# Computational notebook: a small helical binder against a sulfotransferase

The target was a sulfotransferase from a Chloroflexota bacterium, possibly one domain of it.

Target sequence: MPERPPLHREIPPPECPPGWRTGPPDFIGVGTQKSGTSWWWALLAAHPGVEGSAHAKELHFLSRFQHRPMNDDDVAEYHRHFPRPPGLLAGEWTPRYMAIPSVAEAIQRAAPEARLVAILRDPVERYRSGLSQWYVTRRRTGRPPEDERGESEAVERGLYARQLERLIGRFGRDRLLVLQFERCLSEPADQYGRTLSFLGLPQWLPEPEVMRLPVNTTTVGKTDLDPEQHRRLVDGYQADVARLKDIVPDLDLTLWPDFGHL

Starting binder sequence: DDELEEIYEKAKEKFDKWLERRAKKPGFSENTAKVYYFLFDVAFEKFKREAEEFEDDFDPDDLLDELSEILGFSED

This is the structural model for those sequences.
């Protein structure tokens, strides 16, 4: 069997310019993969109240503590990733964080006051998108495409309520903003304004061109699901999506066709 | 390393030319450019992580594919 590569690349912290400060991030995007987080990160990083130059999308720093807790040196190193001038916020967005059970404890240790943000997508569509990316990567590397562990991880990443409950249990619901990807697409100015209010940032709106996610972009077609596979996914997500309504009261399940009856 | 820097510079040159052409459209501003630069940075960091995670040979076309996915480039 081929060896799996390391899960994470260490990114060195940037230099801290004179007059700037480091410290815990003001916000952490924690989810979810394949749900428009690059777009939303770019909109936040471009905001005049945010210092976006630190390259903090997909940082994965907190992912490194699955087998040991952070020590004081780890916390200090993490904080060095967030240099910002006085008056500006800094943050990161690593969409995988909410799927990693140990990350909630790492956040409590290293950034106990950070505001947390997640974007949720129809979990079936998120699975299809993640699976397609998996197959593109495997075709590029020359390894066989059939690795059920990759498919199992893709399924587990769509169990949102379970993942969010870990964060809520540590930080309370008020520390977590949960957005719906499909609403970000249809009402981007409204949902961006919600995000800014949650982060305590002044209202600001970029030009309409960047308030639309590109709709015709893919280097790989989306993976089709046969009817049995689709049914298994819907069955597997149903209880979690039903629970999710209690956590995210403004979630519009009519935007998720397989779950609109809940 | 030097290979990643070469890939970055090659991709950045193509991106800058694309952005210059797009900047000629009415309503394009420095704020729009800023968002696109952050999307380029995201694409490059994603490419780096995938290349290192799988220990692949670096290929600038893979980075351009990521940019196309993020930026909505036409396939034509």
């Amino acid at each position: 069997m081929p060896e799996r590569p390391p899960l994470h690349r260490e990114i060195p912290p940037p230099e801290c310019p004179p007059g700037w400060r480091t410290g815990p991030p003001d916000f952490i995007g924690v989810g979810t993969q394949k749900s428009g987080t690059s777009w939303w990160w770019a909109l936040l990083a471009a905001h005049p109240g945010v210092e976006g130059s630190a390259h903090a999308k997909e940082l994965h720093f907190l992912s490194r503590f699955q087998h040991r807790p952070m020590n004081d040196d780890d916390v200090a190193e993490y904080h060095r990733h967030f240099p910002r001038p006085p008056g500006l916020l800094a943050g990161e967005w690593t969409p995988r964080y909410m799927a990693i059970p140990s990350v909630a404890e790492a956040i409590q240790r290293a950034a106990p006051e950070a505001r947390l943000v997640a974007i949720l997508r129809d979990p079936v569509e998120r699975y299809r998108s993640g699976l397609s990316q998996w197959y593109v990567t495997r075709r590029r590397t020359g390894r066989p495409p059939e690795d059920e562990r990759g498919e199992s991880e893709a399924v587990e990443r769509g169990l949102y309520a379970r993942q969010l409950e870990r964060l809520i249990g540590r930080f309370g619901r008020d520390r977590l903003l949960v957005l719906q990807f499909e609403r970000c697409l249809s009402e981007p100015a409204d949902q961006y304004g919600r995000t800014l209010s949650f982060l305590g940032l002044p209202q600001w709106l970029p030009e309409p061109e960047v308030m639309r996610l590109p709709v015709n972009t893919t280097t790989v077609g989306k993976t089709d699901l046969d009817p049995e596979q689709h049914r298994r996914l819907v069955d597997g997500y149903q209880a979690d999506v039903a629970r999710l309504k209690d956590i995210v009261p403004d979630l519009d399940l009519t935007l998720w066709p397989d779950f609109g009856h809940l | 390393d030097d290979e990643l820097e070469e890939i970055y510079e090659k991709a950045k040159e193509k991106f800058d030319k694309w952005l210059e052409r797009r900047a000629k459209k009415p309503g394009f501003s420095e704020n729009t450019a800023k968002v696109y630069y952050f999307l380029f940075d995201v694409a490059f960091e994603k490419f780096k992580r995938e290349a290192e995670e799988f220990e692949d040979d670096f290929d600038p076309d893979d980075l351009l594919d990521e940019l196309s996915e993020i930026l909505g480039f036409s396939e034509d």

Structures and outcomes alike were computed, and none was measured in a laboratory.

## Helix 2 and the loops at its ends

The first variant carried four substitutions in the binder: Ser29 to Asp in the loop before helix 2, and Val35 to Leu, Phe38 to Gln and Glu53 to Phe within that helix. It was predicted to bind more weakly than the starting sequence, which remained the parent sequence. Ser29 had hydrogen-bonded to target Glu207, whereas Asp29 made no steady contact, perhaps because two acidic side chains repel. Leu35 gained contacts with target Ala42, Ala46 and Pro206. Gln38 lost Phe38's contact with Ala46 but hydrogen-bonded to the backbone of Gly52. Phe53 reached Val136. The binder's pose also changed, so no single substitution can be blamed.

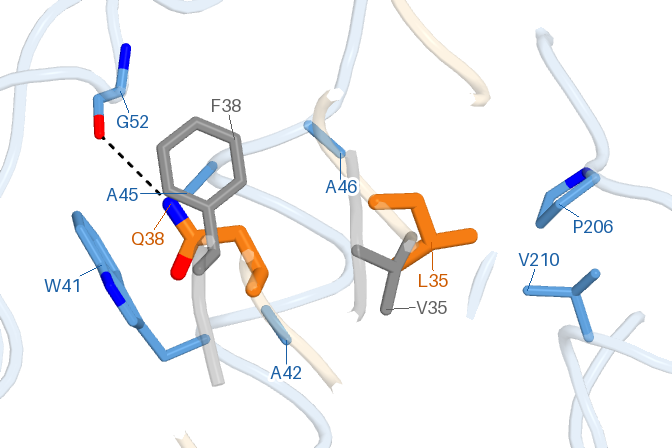
Close-up of Val35 to Leu and Phe38 to Gln, with old side chains gray, new ones orange and target residues blue, including Ala42, Ala46, Gly52 and Val210. The close-ups each come from a single predicted structure, whose polar contacts are dashed; the text follows the consensus of the predictions, so the two can differ.

The next variant changed Asp56 to Leu in the loop after helix 2. Predicted binding was unchanged, and the substitution was not carried forward. Both side chains touched target Thr141. Leu removed a negative charge close to target Arg140, but Asp56 had made no salt bridge there, which may be why little was lost.

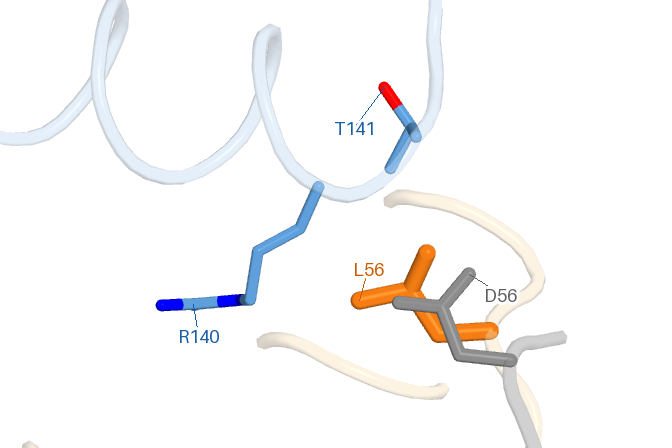
Close-up of Asp56 to Leu, with target residues Arg140 and Thr141.

## Position 31, near the Trp204 loop

Here Asn31, near the start of helix 2, became Tyr. The variant was predicted to bind more tightly and became the new parent sequence. Asn31 had touched only target Trp204. Tyr31 kept that contact and added Leu43, Ala46, His47 and Pro206, while its side chain hydrogen-bonded to Tyr192 and to the backbone of Leu43. The likely reason is that a large aromatic side chain with a hydroxyl group can make both nonpolar and polar contacts in this mixed surface.

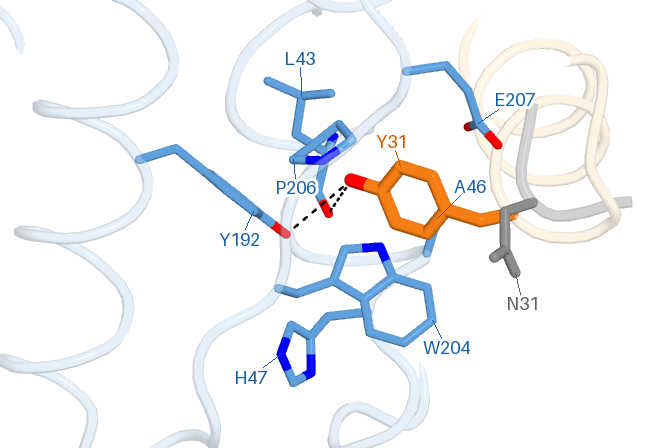
Close-up of Asn31 to Tyr, with target residues including Leu43, His47, Tyr192, Trp204 and Pro206.

## Position 22 and target Glu209

Arg22 in helix 1 was then replaced by Leu. This variant underperformed the parent sequence in silico, and Arg22 was kept. Arg22 had formed a salt bridge with target Glu209, and Leu22 made no steady contact with the target. Leu has no charge to pair with Glu209, which probably explains the loss. Tyr31 also lost its contact with Leu43 and its hydrogen bond to Tyr192.

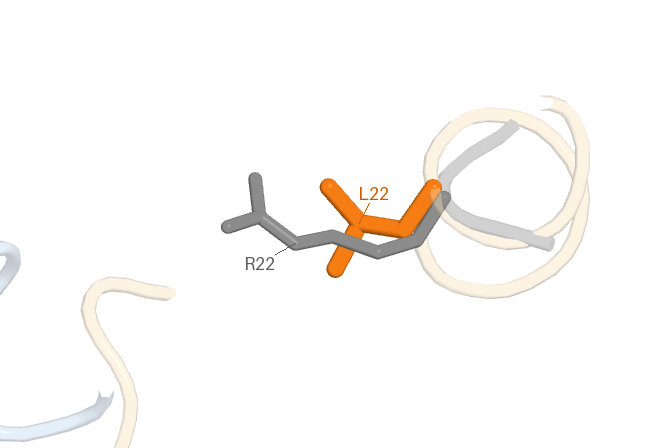
Close-up of Arg22 to Leu, with the old binder laid onto the new pose and no target residue close enough to be drawn.

The same residue was next changed to Tyr. The substitution was predicted to be strongly harmful and was dropped. Tyr22 made only slight contact with Glu209, and its added bulk evidently did not replace the lost positive charge. Contacts from Tyr31 and Val35 to Leu43 disappeared as well, although Arg49 gained hydrogen bonds to the backbone of target His55 and Lys57. Why Tyr scored worse than Leu is not clear from these contacts.

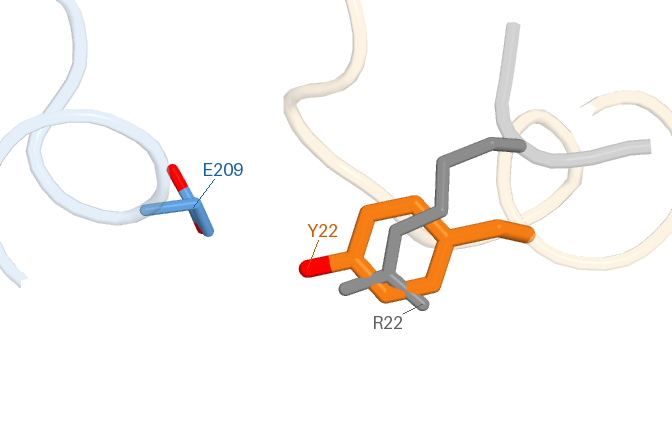
Close-up of Arg22 to Tyr, with target residue Glu209.

A four-substitution variant followed: Arg22 to Ser, Phe28 to Leu in the loop before helix 2, Tyr31 to Leu, and Phe73 to Ile in the loop after helix 3. Affinity was expected to be reduced, and the parent sequence stood. Ser22 lost the salt bridge with Glu209. Leu31 kept Trp204 and Pro206 but lost both hydrogen bonds, as a nonpolar side chain must. Positions 28 and 73 had little contact before or after. The pose shifted too, so the separate effects cannot be told apart.

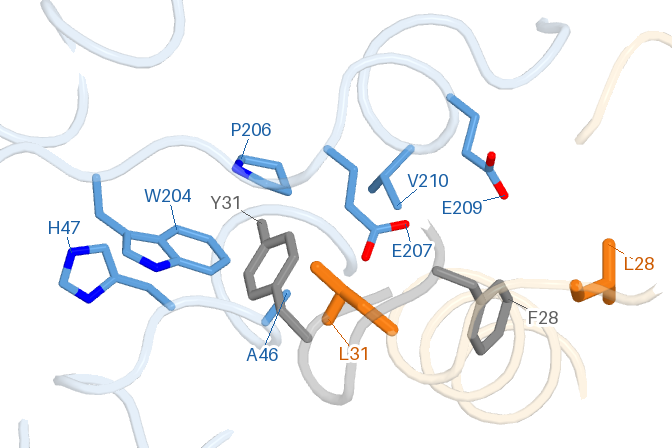
Close-up of Tyr31 to Leu and Phe28 to Leu, with target residues including Ala46, Trp204, Pro206 and Glu209.

## The end of helix 3 and position 49

Gly72, in the loop after helix 3, was changed to Gln. The substitution was predicted to be harmless but was not adopted. Gly72 had only light contact with target Leu213, Asn216 and Thr217, and Gln72 settled against Asn216. One added contact at this edge was apparently worth little.

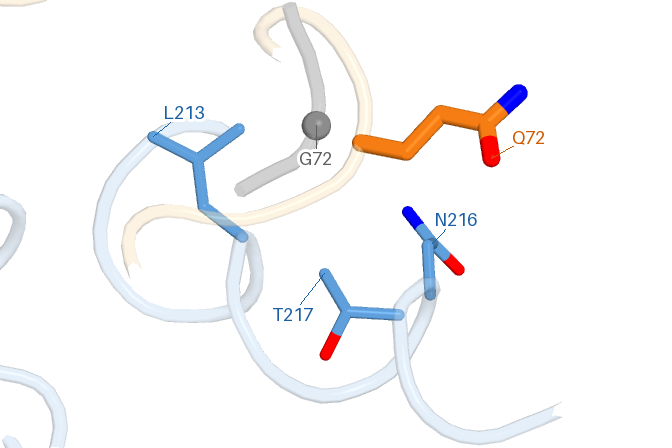
Close-up of Gly72 to Gln, with target residues Leu213, Asn216 and Thr217.

In helix 2, Arg49 was changed to His. Predicted binding held level with the parent sequence, which was retained. Arg49 had contacted target Glu58 and hydrogen-bonded to its backbone. His49 turned instead to Leu7, His8 and Arg9, with hydrogen bonds to the backbone of Leu7 and Arg9. One set of contacts may simply have made up for the other.

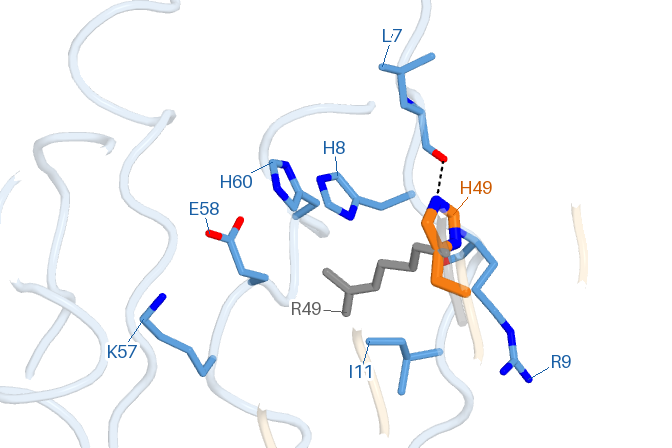
Close-up of Arg49 to His, with target residues including Leu7, His8, Arg9 and Glu58.

Leu71, near the end of helix 3, was changed to Thr. The variant outperformed the parent sequence in silico, so Thr71 joined Tyr31 in the new parent. The contacts explain little of this: Leu71 had lightly touched target Leu213, and Thr71 lightly touched Leu213 and Thr217. Elsewhere, Arg49 gained contact with Ile11, while Phe38 lost contacts with Ala42 and Ser53.

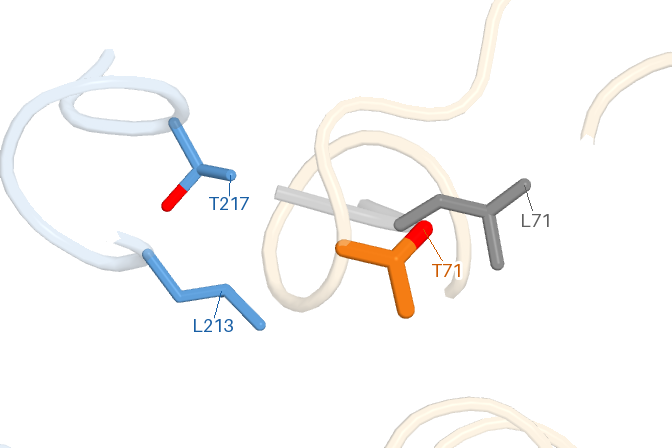
Close-up of Leu71 to Thr, with target residues Leu213 and Thr217.

## From the Ser29 loop to position 54

The next variant combined Ser29 to Ala with three helix 2 substitutions: Leu39 to Phe, Arg49 to Glu and Phe54 to Thr. It was predicted to bind much more weakly, and none of the four was kept. Ala29 lost both hydrogen bonds to target Glu207, one from the backbone and one from the side chain. Phe39 exchanged Ser38 for Leu213, Glu49 lost nearly all of Arg49's contacts, and Thr54 no longer touched Arg143. The pose shifted and Tyr31 lost its hydrogen bonds, so the damage cannot be assigned to one position.

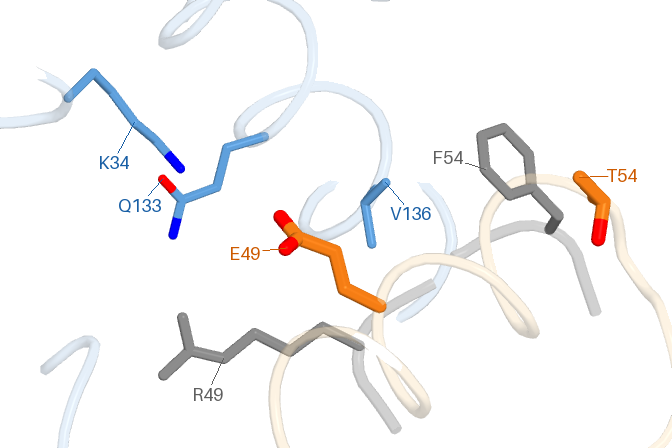
Close-up of Arg49 to Glu and Phe54 to Thr, with the old binder laid onto the new pose and target residues Lys34, Gln133 and Val136.

Phe54, near the end of helix 2, was then changed to Tyr alone. Predicted affinity stayed about the same, and the parent sequence was unchanged. Phe54 had lain against target Arg143, and Tyr54 moved to Thr137 and Thr141. Both residues are aromatic and similar in size, which may be why the swap was tolerated.

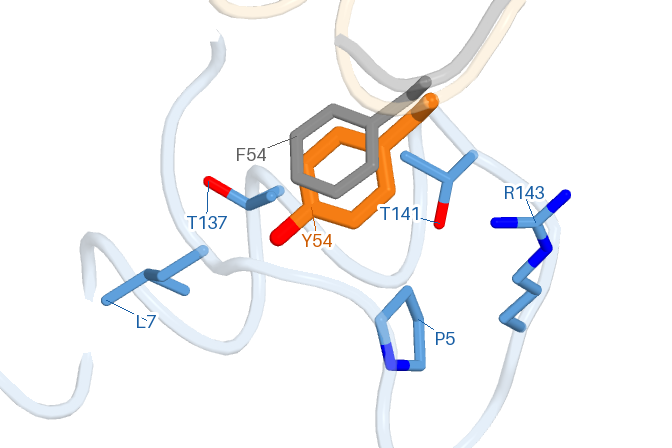
Close-up of Phe54 to Tyr, with target residues including Thr137, Thr141 and Arg143.

Another variant combined Phe28 to Trp, Thr32 to Val, Phe54 to Asn and Thr71 to Asn. It was predicted to be a weaker binder, and all four were discarded. Trp28 kept its contact with target Glu209. Val32 still touched Glu207, Glu209 and Val210 but lost the hydrogen bond to Glu207, since its side chain is nonpolar. Asn54 made only slight contact with Arg143, and Asn71 moved to Pro214. Their individual contributions remain unknown.

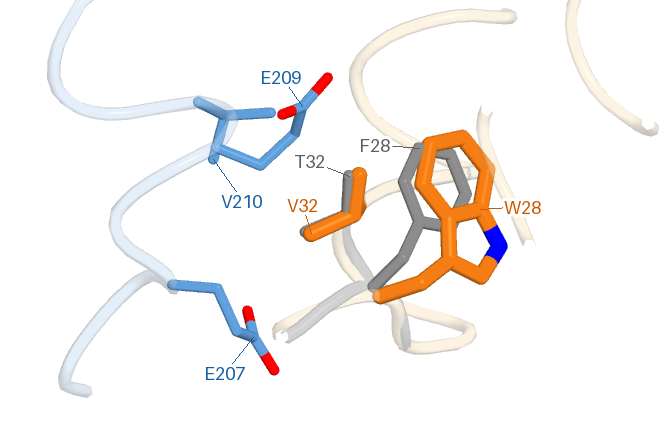
Close-up of Thr32 to Val and Phe28 to Trp, with target residues Glu207, Glu209 and Val210.

Four substitutions were then made around helix 2: Tyr31 to Ile, Phe38 to Val, Phe54 to Tyr and Asp56 to Leu. Together they left predicted binding unchanged and were not carried forward. Ile31 kept Trp204 and Pro206 but lost the contacts with Leu43 and Ala46 and both hydrogen bonds. Val38 held Ala42 and Ala45, Tyr54 gained a hydrogen bond to Arg4, and Leu56 contacted Arg140 and Thr141. Gains may have offset losses, but the contacts do not settle it.

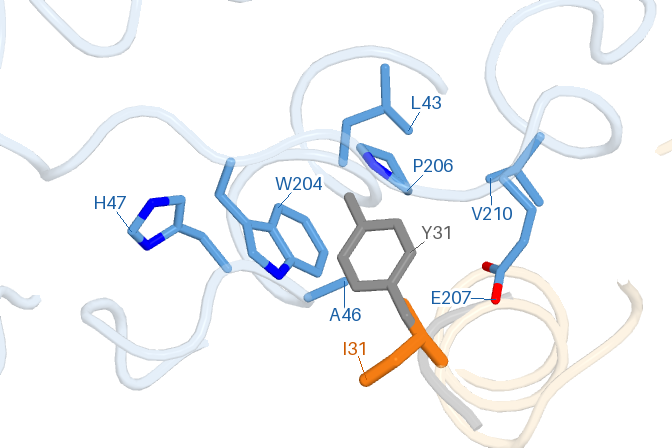
Close-up of Tyr31 to Ile, with target residues including Leu43, Ala46, Trp204 and Pro206.

## Position 70, the Asp56 loop and the charged side of helix 2

Ile70 in helix 3 was changed to Leu. The substitution was predicted to make no real difference, and Ile70 stayed. Neither side chain had more than slight contact with target Leu213 and Thr217, and the two are alike in size and polarity.

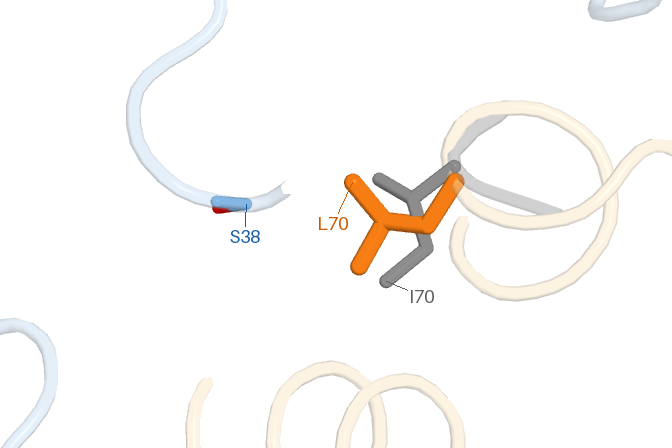
Close-up of Ile70 to Leu, with target residue Ser38.

Asp56 to Leu was tried again, now in the parent carrying Tyr31 and Thr71. Predicted binding was again level, and Asp56 was kept. Leu56 made firmer contact with target Arg140 and Thr141, but Ser29's backbone hydrogen bond to Glu207 was lost. As before, the position seemed to tolerate either a charged or a nonpolar side chain.

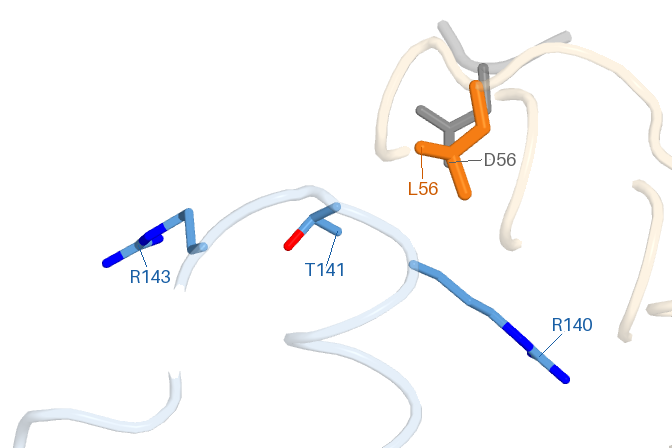
Close-up of Asp56 to Leu in the later parent, with target residues Arg140, Thr141 and Arg143.

Glu53, on helix 2, was changed to Lys. This variant was predicted to bind more weakly, and Glu53 remained. Glu53 had contacted target Arg9, whereas Lys53 sat near Arg4 and Arg149. Repulsion between positive charges is the probable cause. Tyr31's two hydrogen bonds and Lys34's contact with Ala46 were lost too.

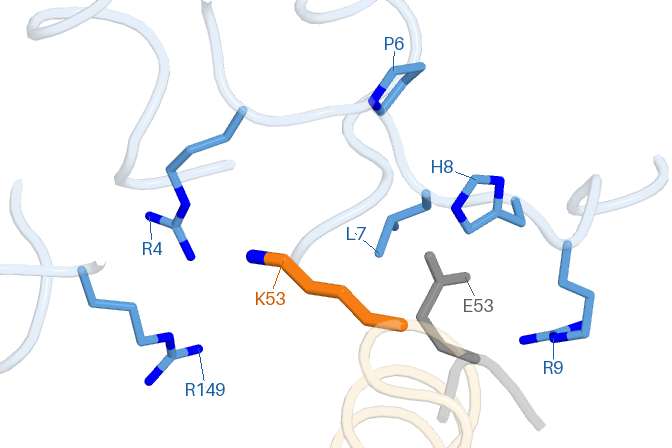
Close-up of Glu53 to Lys, with target residues including Arg4, Leu7, Arg9 and Arg149.

Arg49 to Glu was next tested by itself. Predicted binding was unchanged, and Arg49 was retained. Glu49 gave up Arg49's contacts with Ile11 and His55 and its hydrogen bonds, and lay near the like-charged Glu58. A penalty might have been expected; the contacts do not explain why none appeared.

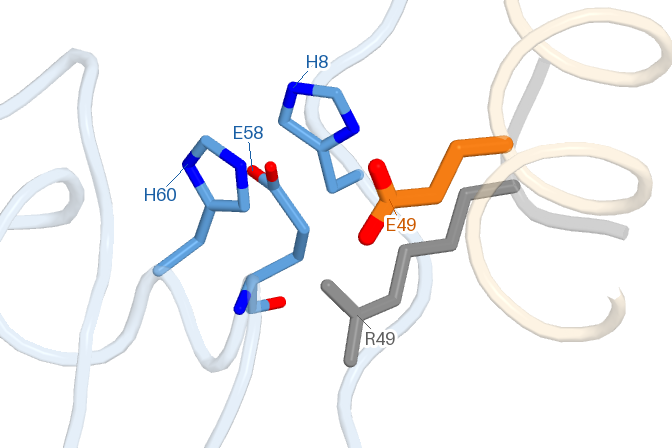
Close-up of Arg49 to Glu, with the old binder laid onto the new pose and target residues His8, Glu58 and His60.

## The later turns of helix 2 and position 69

This variant combined Glu45 to Gln, Glu53 to Ser and Phe54 to Tyr in helix 2 with Glu69 to Lys in helix 3. It was predicted to bind more tightly, and all four substitutions entered the parent sequence. Ser53 moved from Arg9 to Glu146. Tyr54 contacted Arg143, Pro144 and Glu146, and its side chain hydrogen-bonded to the backbone of Pro144, something Phe cannot do. Lys69 lost Glu69's salt bridge with target Lys34 but made a backbone hydrogen bond to Thr217. Gln45 had no steady contact. Because Tyr54 alone had made no difference, the gain belongs to the combination, not to any one member.

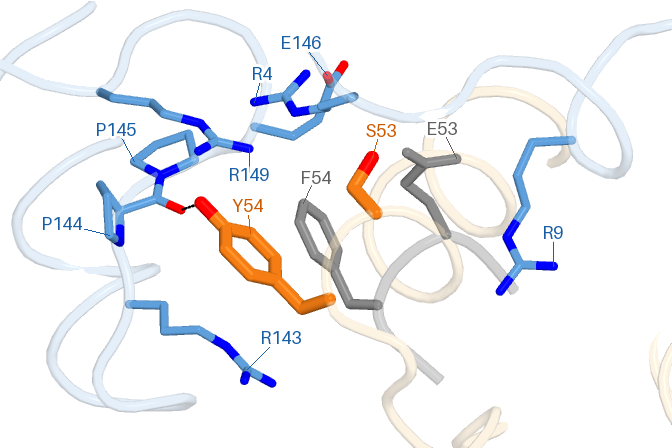
Close-up of Phe54 to Tyr and Glu53 to Ser, with target residues including Arg9, Arg143, Pro144 and Glu146.

## The resulting complex

This was the overall best design, predicted to bind far more tightly than the starting sequence. It carried Asn31 to Tyr, Glu45 to Gln, Glu53 to Ser, Phe54 to Tyr, Glu69 to Lys and Leu71 to Thr.

Final binder sequence: DDELEEIYEKAKEKFDKWLERRAKKPGFSEYTAKVYYFLFDVAFQKFKREAESYEDDFDPDDLLDELSKITGFSED

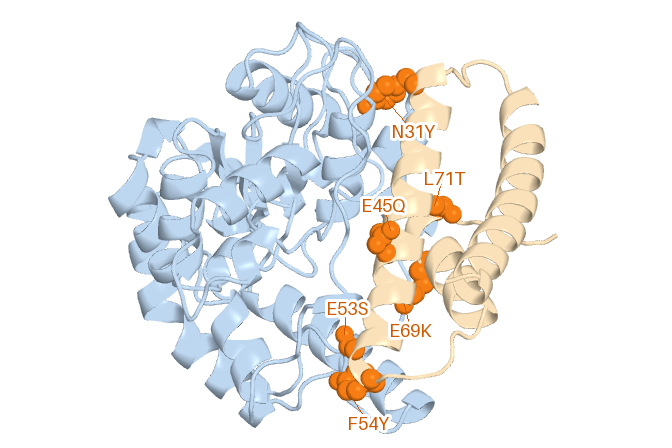
The whole final complex, with the target pale blue, the binder pale orange and the side chains that differ from the start shown as orange spheres.

## What this target wants from a binder

The predictions favored a positive residue at binder position 22 to pair with target Glu209. Leu and Tyr each reduced predicted binding when tested alone, and Ser did no better within a group.

At position 31, Tyr was favored over Asn, reaching the surface formed by Leu43, Ala46, Trp204 and Pro206 as well as Tyr192. It may not be essential, since a group containing Ile31 held level, although one containing Leu31 did not.

Ser29 and Thr32 are sensible to keep for their hydrogen bonds to Glu207. The evidence is indirect, as their replacements appeared only in weaker groups. Val35, Phe38 and Leu39 supplied the nonpolar contacts along the target helix containing Ala42, but their replacements were never tested alone.

Near target Arg4 and Arg149, the predictions advise against Lys at position 53; Ser was acceptable within the best combination. An aromatic residue suited position 54, where Phe and Tyr were equivalent alone, while Thr and Asn appeared only in weaker groups. Thr was favored over Leu at position 71 for reasons the contacts leave open. Positions 49, 56, 70 and 72 tolerated the single changes tried, so they offer room for variation more than an obvious route to tighter predicted binding.